The target was a bacterial glutaredoxin domain-containing protein, or possibly one domain of it.

Target sequence: MSEIIVYTQNDCPPCTFVKNYLNEHHIDFEERNINNQQYRNEMIDFDAFSTPFILLNGNPMYHVDLDEINKVLNIQD

Starting minibinder, 72 residues: GSSESSDALKARIIRRLAEKYPRFMRKFMKRNGLDFDFDNLTDDEMLEIFDHIVESGAMDLFRDEIEEAANS

Predicted structure:
Amino acid sequence: MSEIIVYTQNDCPPCTFVKNYLNEHHIDFEERNINNQQYRNEMIDFDAFSTPFILLNGNPMYHVDLDEINKVLNIQD
Amino acid sequence: GSSESSDALKARIIRRLAEKYPRFMRKFMKRNGLDFDFDNLTDDEMLEIFDHIVESGAMDLFRDEIEEAANS
Repeated sequence: MSEIIVYTQNDCPPCTFVKNYLNEHHIDFEERNINNQQYRNEMIDFDAFSTPFILLNGNPMYHVDLDEINKVLNIQD
Repeated sequence: GSSESSDALKARIIRRLAEKYPRFMRKFMKRNGLDFDFDNLTDDEMLEIFDHIVESGAMDLFRDEIEEAANS
């Protein structure tokens, strides 16, 4: 089973888009809102400049790339 | 008591970020075309870096560092 983590922040339309996309396709994910200091530190450690920031099985995706998400998660629509 | 000019605080924030997160800051500067000498940043260069961090949305990542700088 693939693991997906999405780093988000409040008032973030691109974050909302990613969450809605994953929810629409019934893909479970862990949301890490950077209001929590530990998640901010995690993004900094990955050199991730902004949200949304996605980890696919621990591999960073610095830009939302739906084709890569679909490939890794075996999403069929 | 602890009043400080806005520019002095901004420069102190950038100095702390450069000390604490040098890899992040080097990559950020490169991504934004800021061709400054990282090991010898001037106060004016730090202010320019600060402005780019605000514009990029990365400032939200550094809430703790901002609070620490304001509290020093």

The site on the target combined helical residues Q37, R40, M43, I44 and D45 with loop residues including Q9, N35, D47, F49, S50 and H63. The binder met it mainly through its second and fourth helices. All structures and outcomes here were computed, not measured, with each substitution judged by how a predictive model rated the interface. Each step began from the parent, the best design so far.

## Step 1: positions 28 and 61

F to N at position 28 and L to G at position 61 removed two hydrophobic binder side chains. Both had rested on target F49, and the leucine also on M43 and I44. Predicted affinity decreased sharply. No reliable pose emerged, plausibly because too little remained to cover that nonpolar patch.

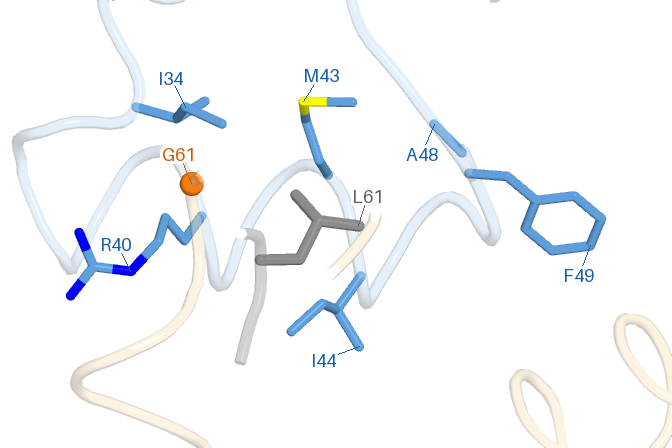
L to G at position 61, overlaid on the parent's pose near target M43, I44 and F49, with the old side chain gray, the new residue orange and the target blue. Here and below, any dashes link polar atoms that lie close in one sampled model; the text follows the consensus of the predictions, so the two can differ.

## Step 2: positions 24 and 61

F to L at position 24 came with L to F at position 61. Both old residues touched target I44 and F49, with the phenylalanine also reaching D47 and the leucine M43. The variant was a much poorer predicted binder and could not be placed with confidence. The swap preserved composition, suggesting that shape mattered as well as hydrophobicity.

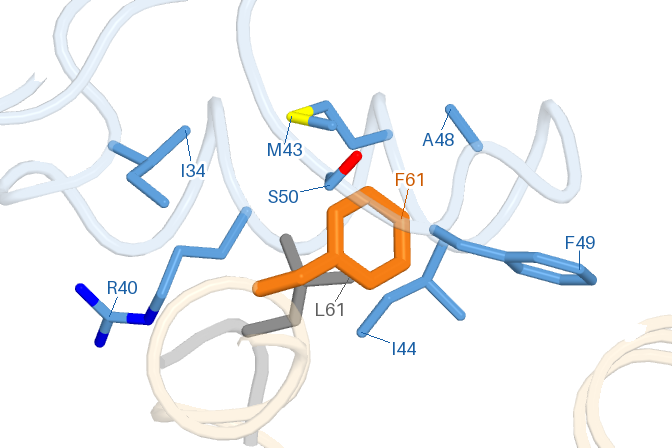
L to F at position 61, overlaid on the parent's pose beside target M43, I44 and F49.

## Step 3: positions 53 and 56

The binder's third helix received I to M at position 53, which had no consistent target contact, and S to V at position 56, which grazed target S50. Computed binding went up greatly, and this design became the parent. Binder M53 stayed off the interface, while V56 brushed target F49 and S50. Valine may have extended the nonpolar face, but such light contacts hardly explained the gain, and neither substitution was tested alone.

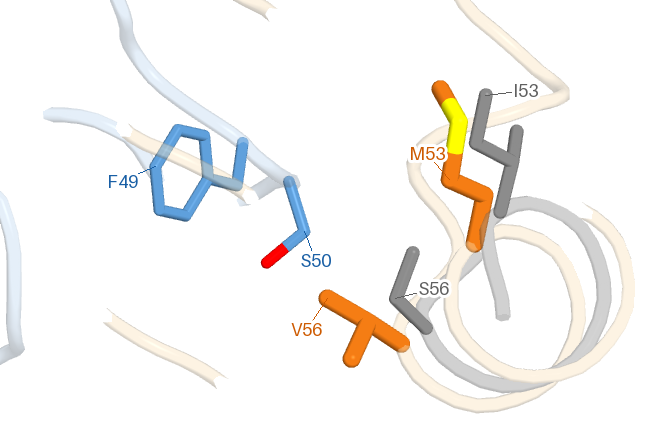
S to V at position 56 and I to M at position 53, with target F49 and S50.

## Step 4: positions 24 and 27

F to L at position 24 was paired with K to G at position 27. The phenylalanine had lain across target I44, D47 and F49, and the lysine had formed a salt bridge with D47. The pair came out far behind in the prediction. Both positions lost target D47, and binder R23 lost its hydrogen bond to the target's D45 backbone. These losses probably outweighed new contacts with target Q9 and R40, and glycine may have loosened the helix.

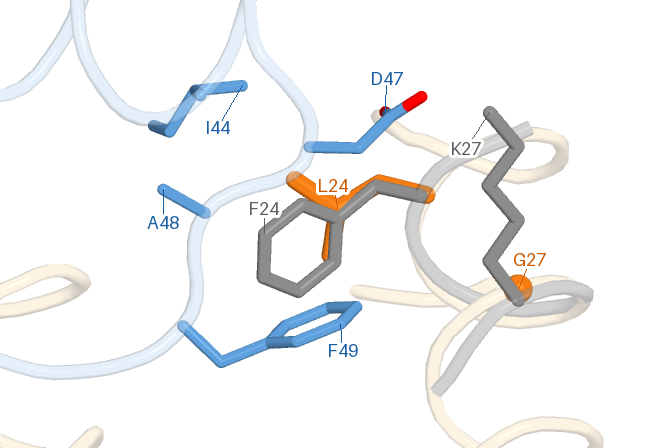
F to L at position 24 and K to G at position 27, with target I44, D47 and F49.

## Step 5: positions 31 and 63

R to E at position 31 and R to M at position 63 replaced arginines that hydrogen-bonded to target H63 and N35, respectively. Predicted affinity was essentially unchanged, and the parent stayed. Both bonds vanished, as did binder K27's salt bridge, but the new residues kept contact with target F49 and R40. Relief of repulsion near target R40, or a new bond from binder K27 to the target's D47 backbone, may have compensated.

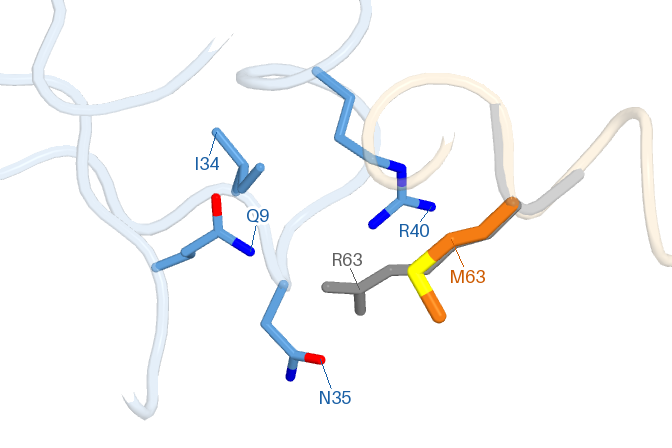
R to M at position 63, near target N35 and R40.

## Step 6: positions 64 and 69

D to Q at position 64 accompanied A to V at position 69. The aspartate had a hydrogen bond to target Q37 and a salt bridge to R40; the alanine had no lasting contact. This was a better predicted binder, and both substitutions were carried forward. Binder Q64 simply rested against target Q37, and V69 remained off the interface. The contacts did not explain the gain, though glutamine generally suits a helix better than aspartate.

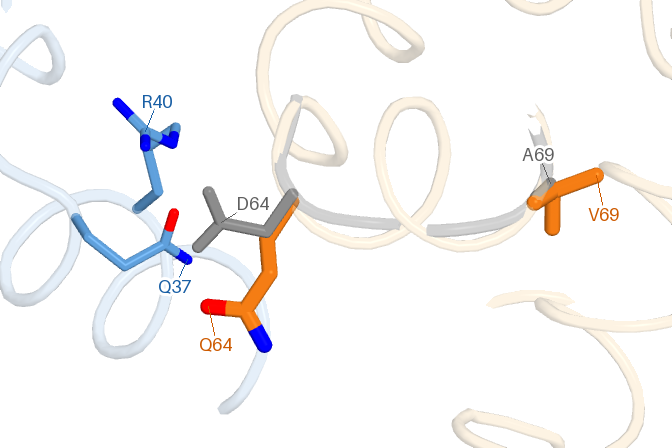
D to Q at position 64 and A to V at position 69, with target Q37 and R40.

## Step 7: positions 24 and 56

F to N at position 24 removed the ring on target I44, D47 and F49, while V to L at position 56 enlarged a residue skimming F49 and S50. Computed binding went down steeply. Binder N24 hydrogen-bonded to target D47 and the I44 backbone, but polar bonds, which compete with water, were probably a poor exchange for aromatic packing.

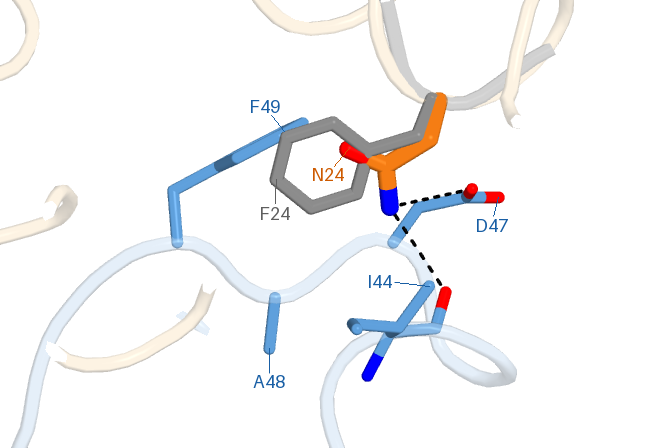
F to N at position 24, among target I44, D47 and F49.

## Step 8: positions 27 and 56

K to Y at position 27 replaced a salt-bridge partner of target D47, and V to I at position 56 altered a light contact with target F49 and S50. Together they were expected to hurt badly. No dependable pose was found, leaving the lost charge and added bulk as possible causes.

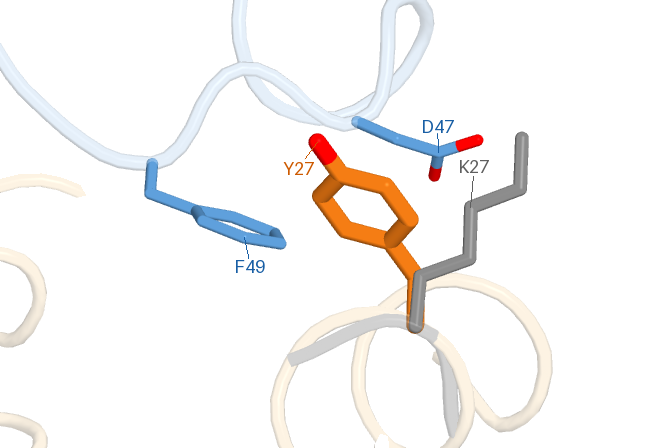
K to Y at position 27, overlaid on the parent's pose by target D47 and F49.

## Step 9: positions 23 and 24

R to K at position 23 joined F to N at position 24. The arginine had paired with target D47 and bonded to the D45 backbone, beside the ring covering target I44 and F49. Predicted affinity decreased greatly. Binder K23 only grazed target D47, while N24 made the same polar bonds as in step 7. Either the lost arginine contacts or the missing ring could have been responsible.

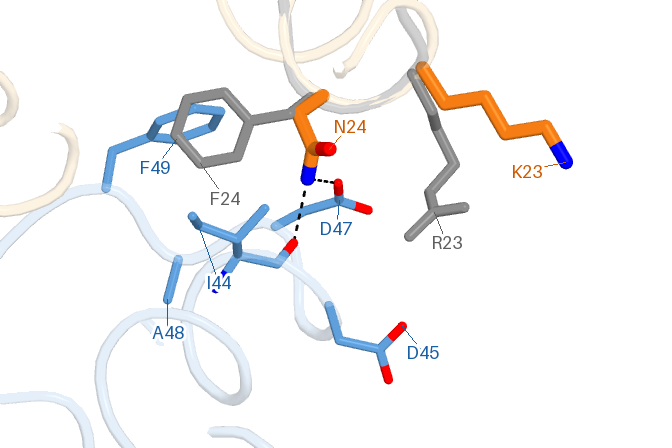
F to N at position 24 and R to K at position 23, with target I44, D45, D47 and F49.

## Step 10: positions 28 and 31

F to V at position 28 and R to N at position 31 shortened two residues lying against target F49; the arginine also bonded to target H63. The design fell far behind in the prediction. Both replacements scarcely reached F49 and the H63 bond disappeared, suggesting that this part of the target needed more coverage.

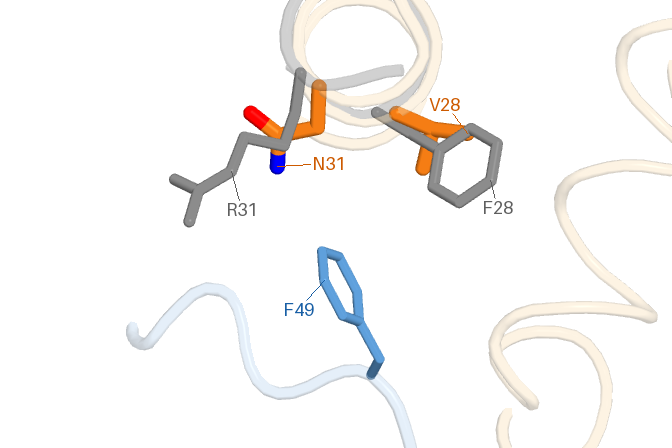
R to N at position 31 and F to V at position 28 beside target F49, with the parent overlaid on the new pose.

## Step 11: positions 23 and 62

R to M at position 23 removed the charged group engaging target D45 and D47, and F to K at position 62 put a charge where a ring had met target I44. The result was a far poorer predicted binder, with no trustworthy pose. Each substitution plausibly mismatched the surface opposite it.

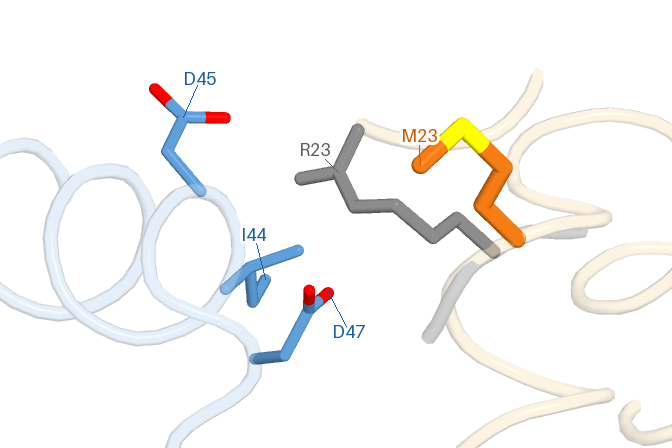
R to M at position 23, overlaid on the parent's pose near target I44, D45 and D47.

## Step 12: positions 21 and 58

Y to Q at position 21 changed a loop residue resting on target I44, and A to T at position 58 changed one just reaching target F49. Computed binding went down. Binder Q21 still met I44 on the target and T58 gained a hydrogen bond to its F49 backbone, but binder R23 no longer packed against target D47. The added bond apparently could not offset the other changes.

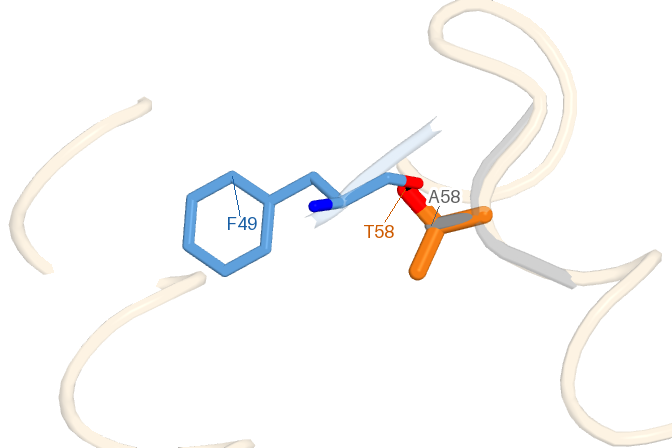
A to T at position 58, next to target F49.

## Step 13: positions 28 and 31

F to W at position 28 was combined with R to N at position 31. Both old residues touched target F49, and the arginine also H63. Predicted affinity decreased steeply, and the pose was uncertain. Tryptophan may have been too bulky, but step 10 shared the asparagine, which could account for both results.

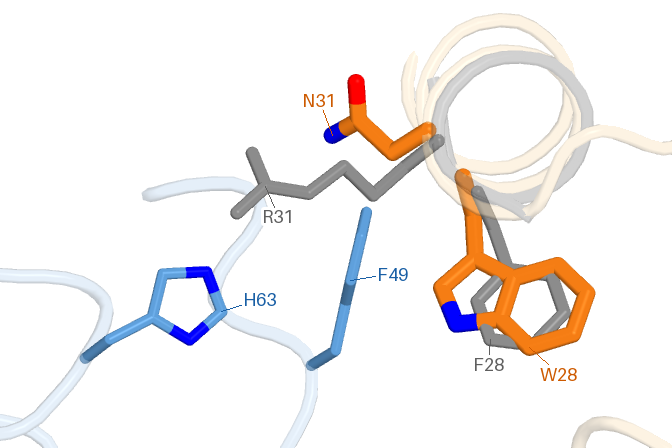
R to N at position 31 and F to W at position 28, overlaid on the parent's pose by target F49 and H63.

## Step 14: positions 61 and 63

L to V at position 61 trimmed the side chain on target M43, I44 and F49, and R to S at position 63 trimmed the one on N35 and R40. The combination was expected to hurt severely and gave no convincing pose. Valine, shorter and branched near the backbone, may have underfilled the leucine's place.

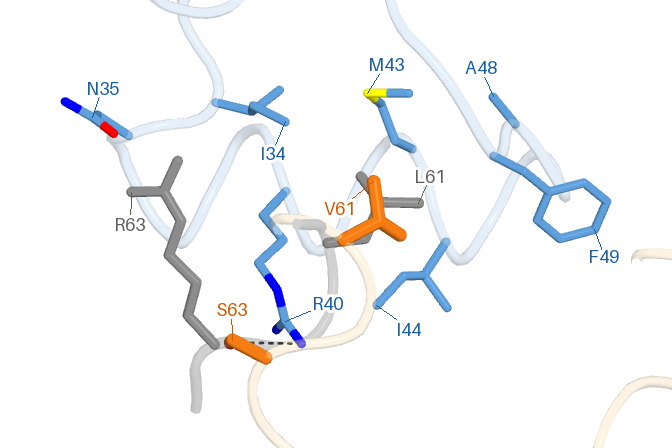
L to V at position 61 and R to S at position 63, with target N35, R40, M43, I44 and F49.

## Step 15: positions 23 and 31

R to L at position 23 and R to K at position 31 replaced one arginine facing target D45 and D47 and another facing F49 and H63. The variant came out well behind in the prediction, without a reliable pose. Leucine's inability to form the polar bonds of binder R23 was a likely contributor to this large loss.

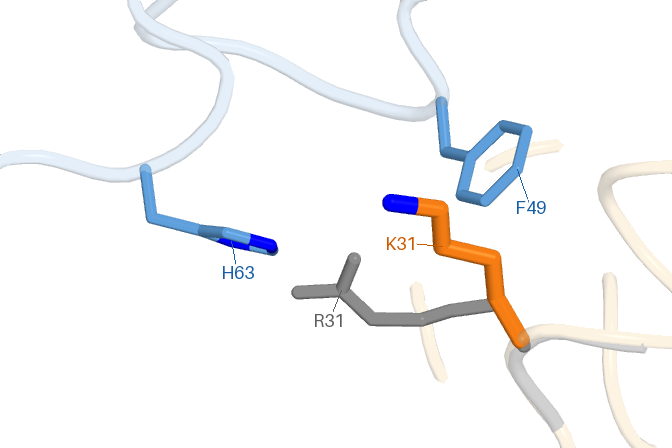
R to K at position 31, overlaid on the parent's pose near target F49 and H63.

## Step 16: positions 61 and 63

L to F at position 61 came with R to T at position 63. The leucine had sat against target M43, I44 and F49, and the arginine against N35 and R40. Computed binding dropped sharply, and placement was unresolved. Since step 5 had tolerated losing this arginine, crowding by the ring seemed the likelier cause, though threonine could have contributed.

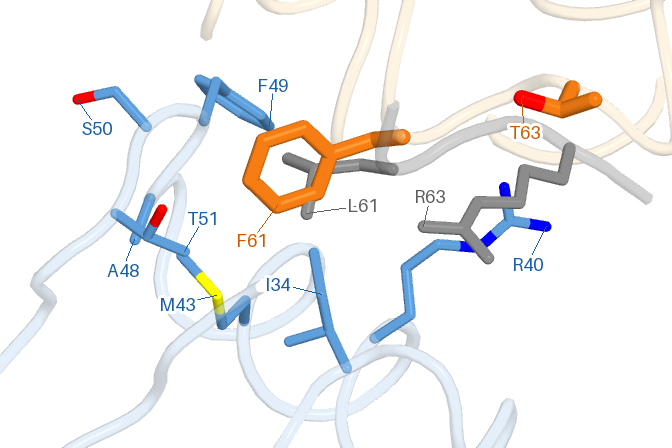
L to F at position 61 and R to T at position 63, overlaid on the parent's pose by target R40, M43 and F49.

## Step 17: positions 23 and 57

R to K at position 23 altered the partner of target D45 and D47, while G to S at position 57 changed a loop residue grazing target F49. This was a much poorer predicted binder. Binder K23 hardly reached target D47, S57 brushed target Q9, and binder D60 lost its hydrogen bond to Q9. As in step 9, positive charge alone seemed unable to replace arginine's reach and hydrogen bonding.

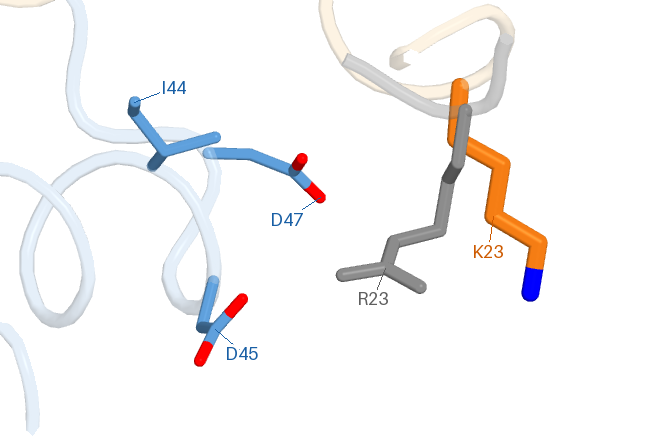
R to K at position 23, with target I44, D45 and D47.

## The resulting design and the target's preferences

The best design came from step 6 and was a far better predicted binder than the start. It carried I to M at position 53, S to V at position 56, D to Q at position 64 and A to V at position 69.

Final sequence: GSSESSDALKARIIRRLAEKYPRFMRKFMKRNGLDFDFDNLTDDEMLEIFDHMVEVGAMDLFRQEIEEVANS

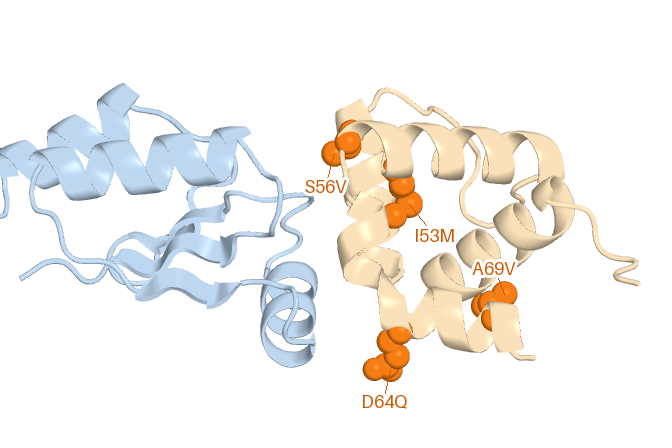
The final complex, with the target pale blue, the binder pale orange and side chains differing from the start as orange spheres.

The predictions favored a closely fitted hydrophobic center over target M43, I44 and F49, supplied by binder L61 and the aromatic Y21, F24, F28 and F62. Beside it, they favored arginine at position 23 and lysine at position 27 facing target D47, with the arginine also bonding to the D45 backbone. At the rim, binder R31, D60, R63 and Q64 met target H63, Q9, N35 and Q37, respectively.

Because substitutions always came in pairs, preferences at single positions remained inferences. Predicted gains came from changes at or beyond the interface's edge that left its center intact. The predictions argued against resizing binder L61, trading the aromatic residues for smaller or polar ones, or replacing R23, even with lysine.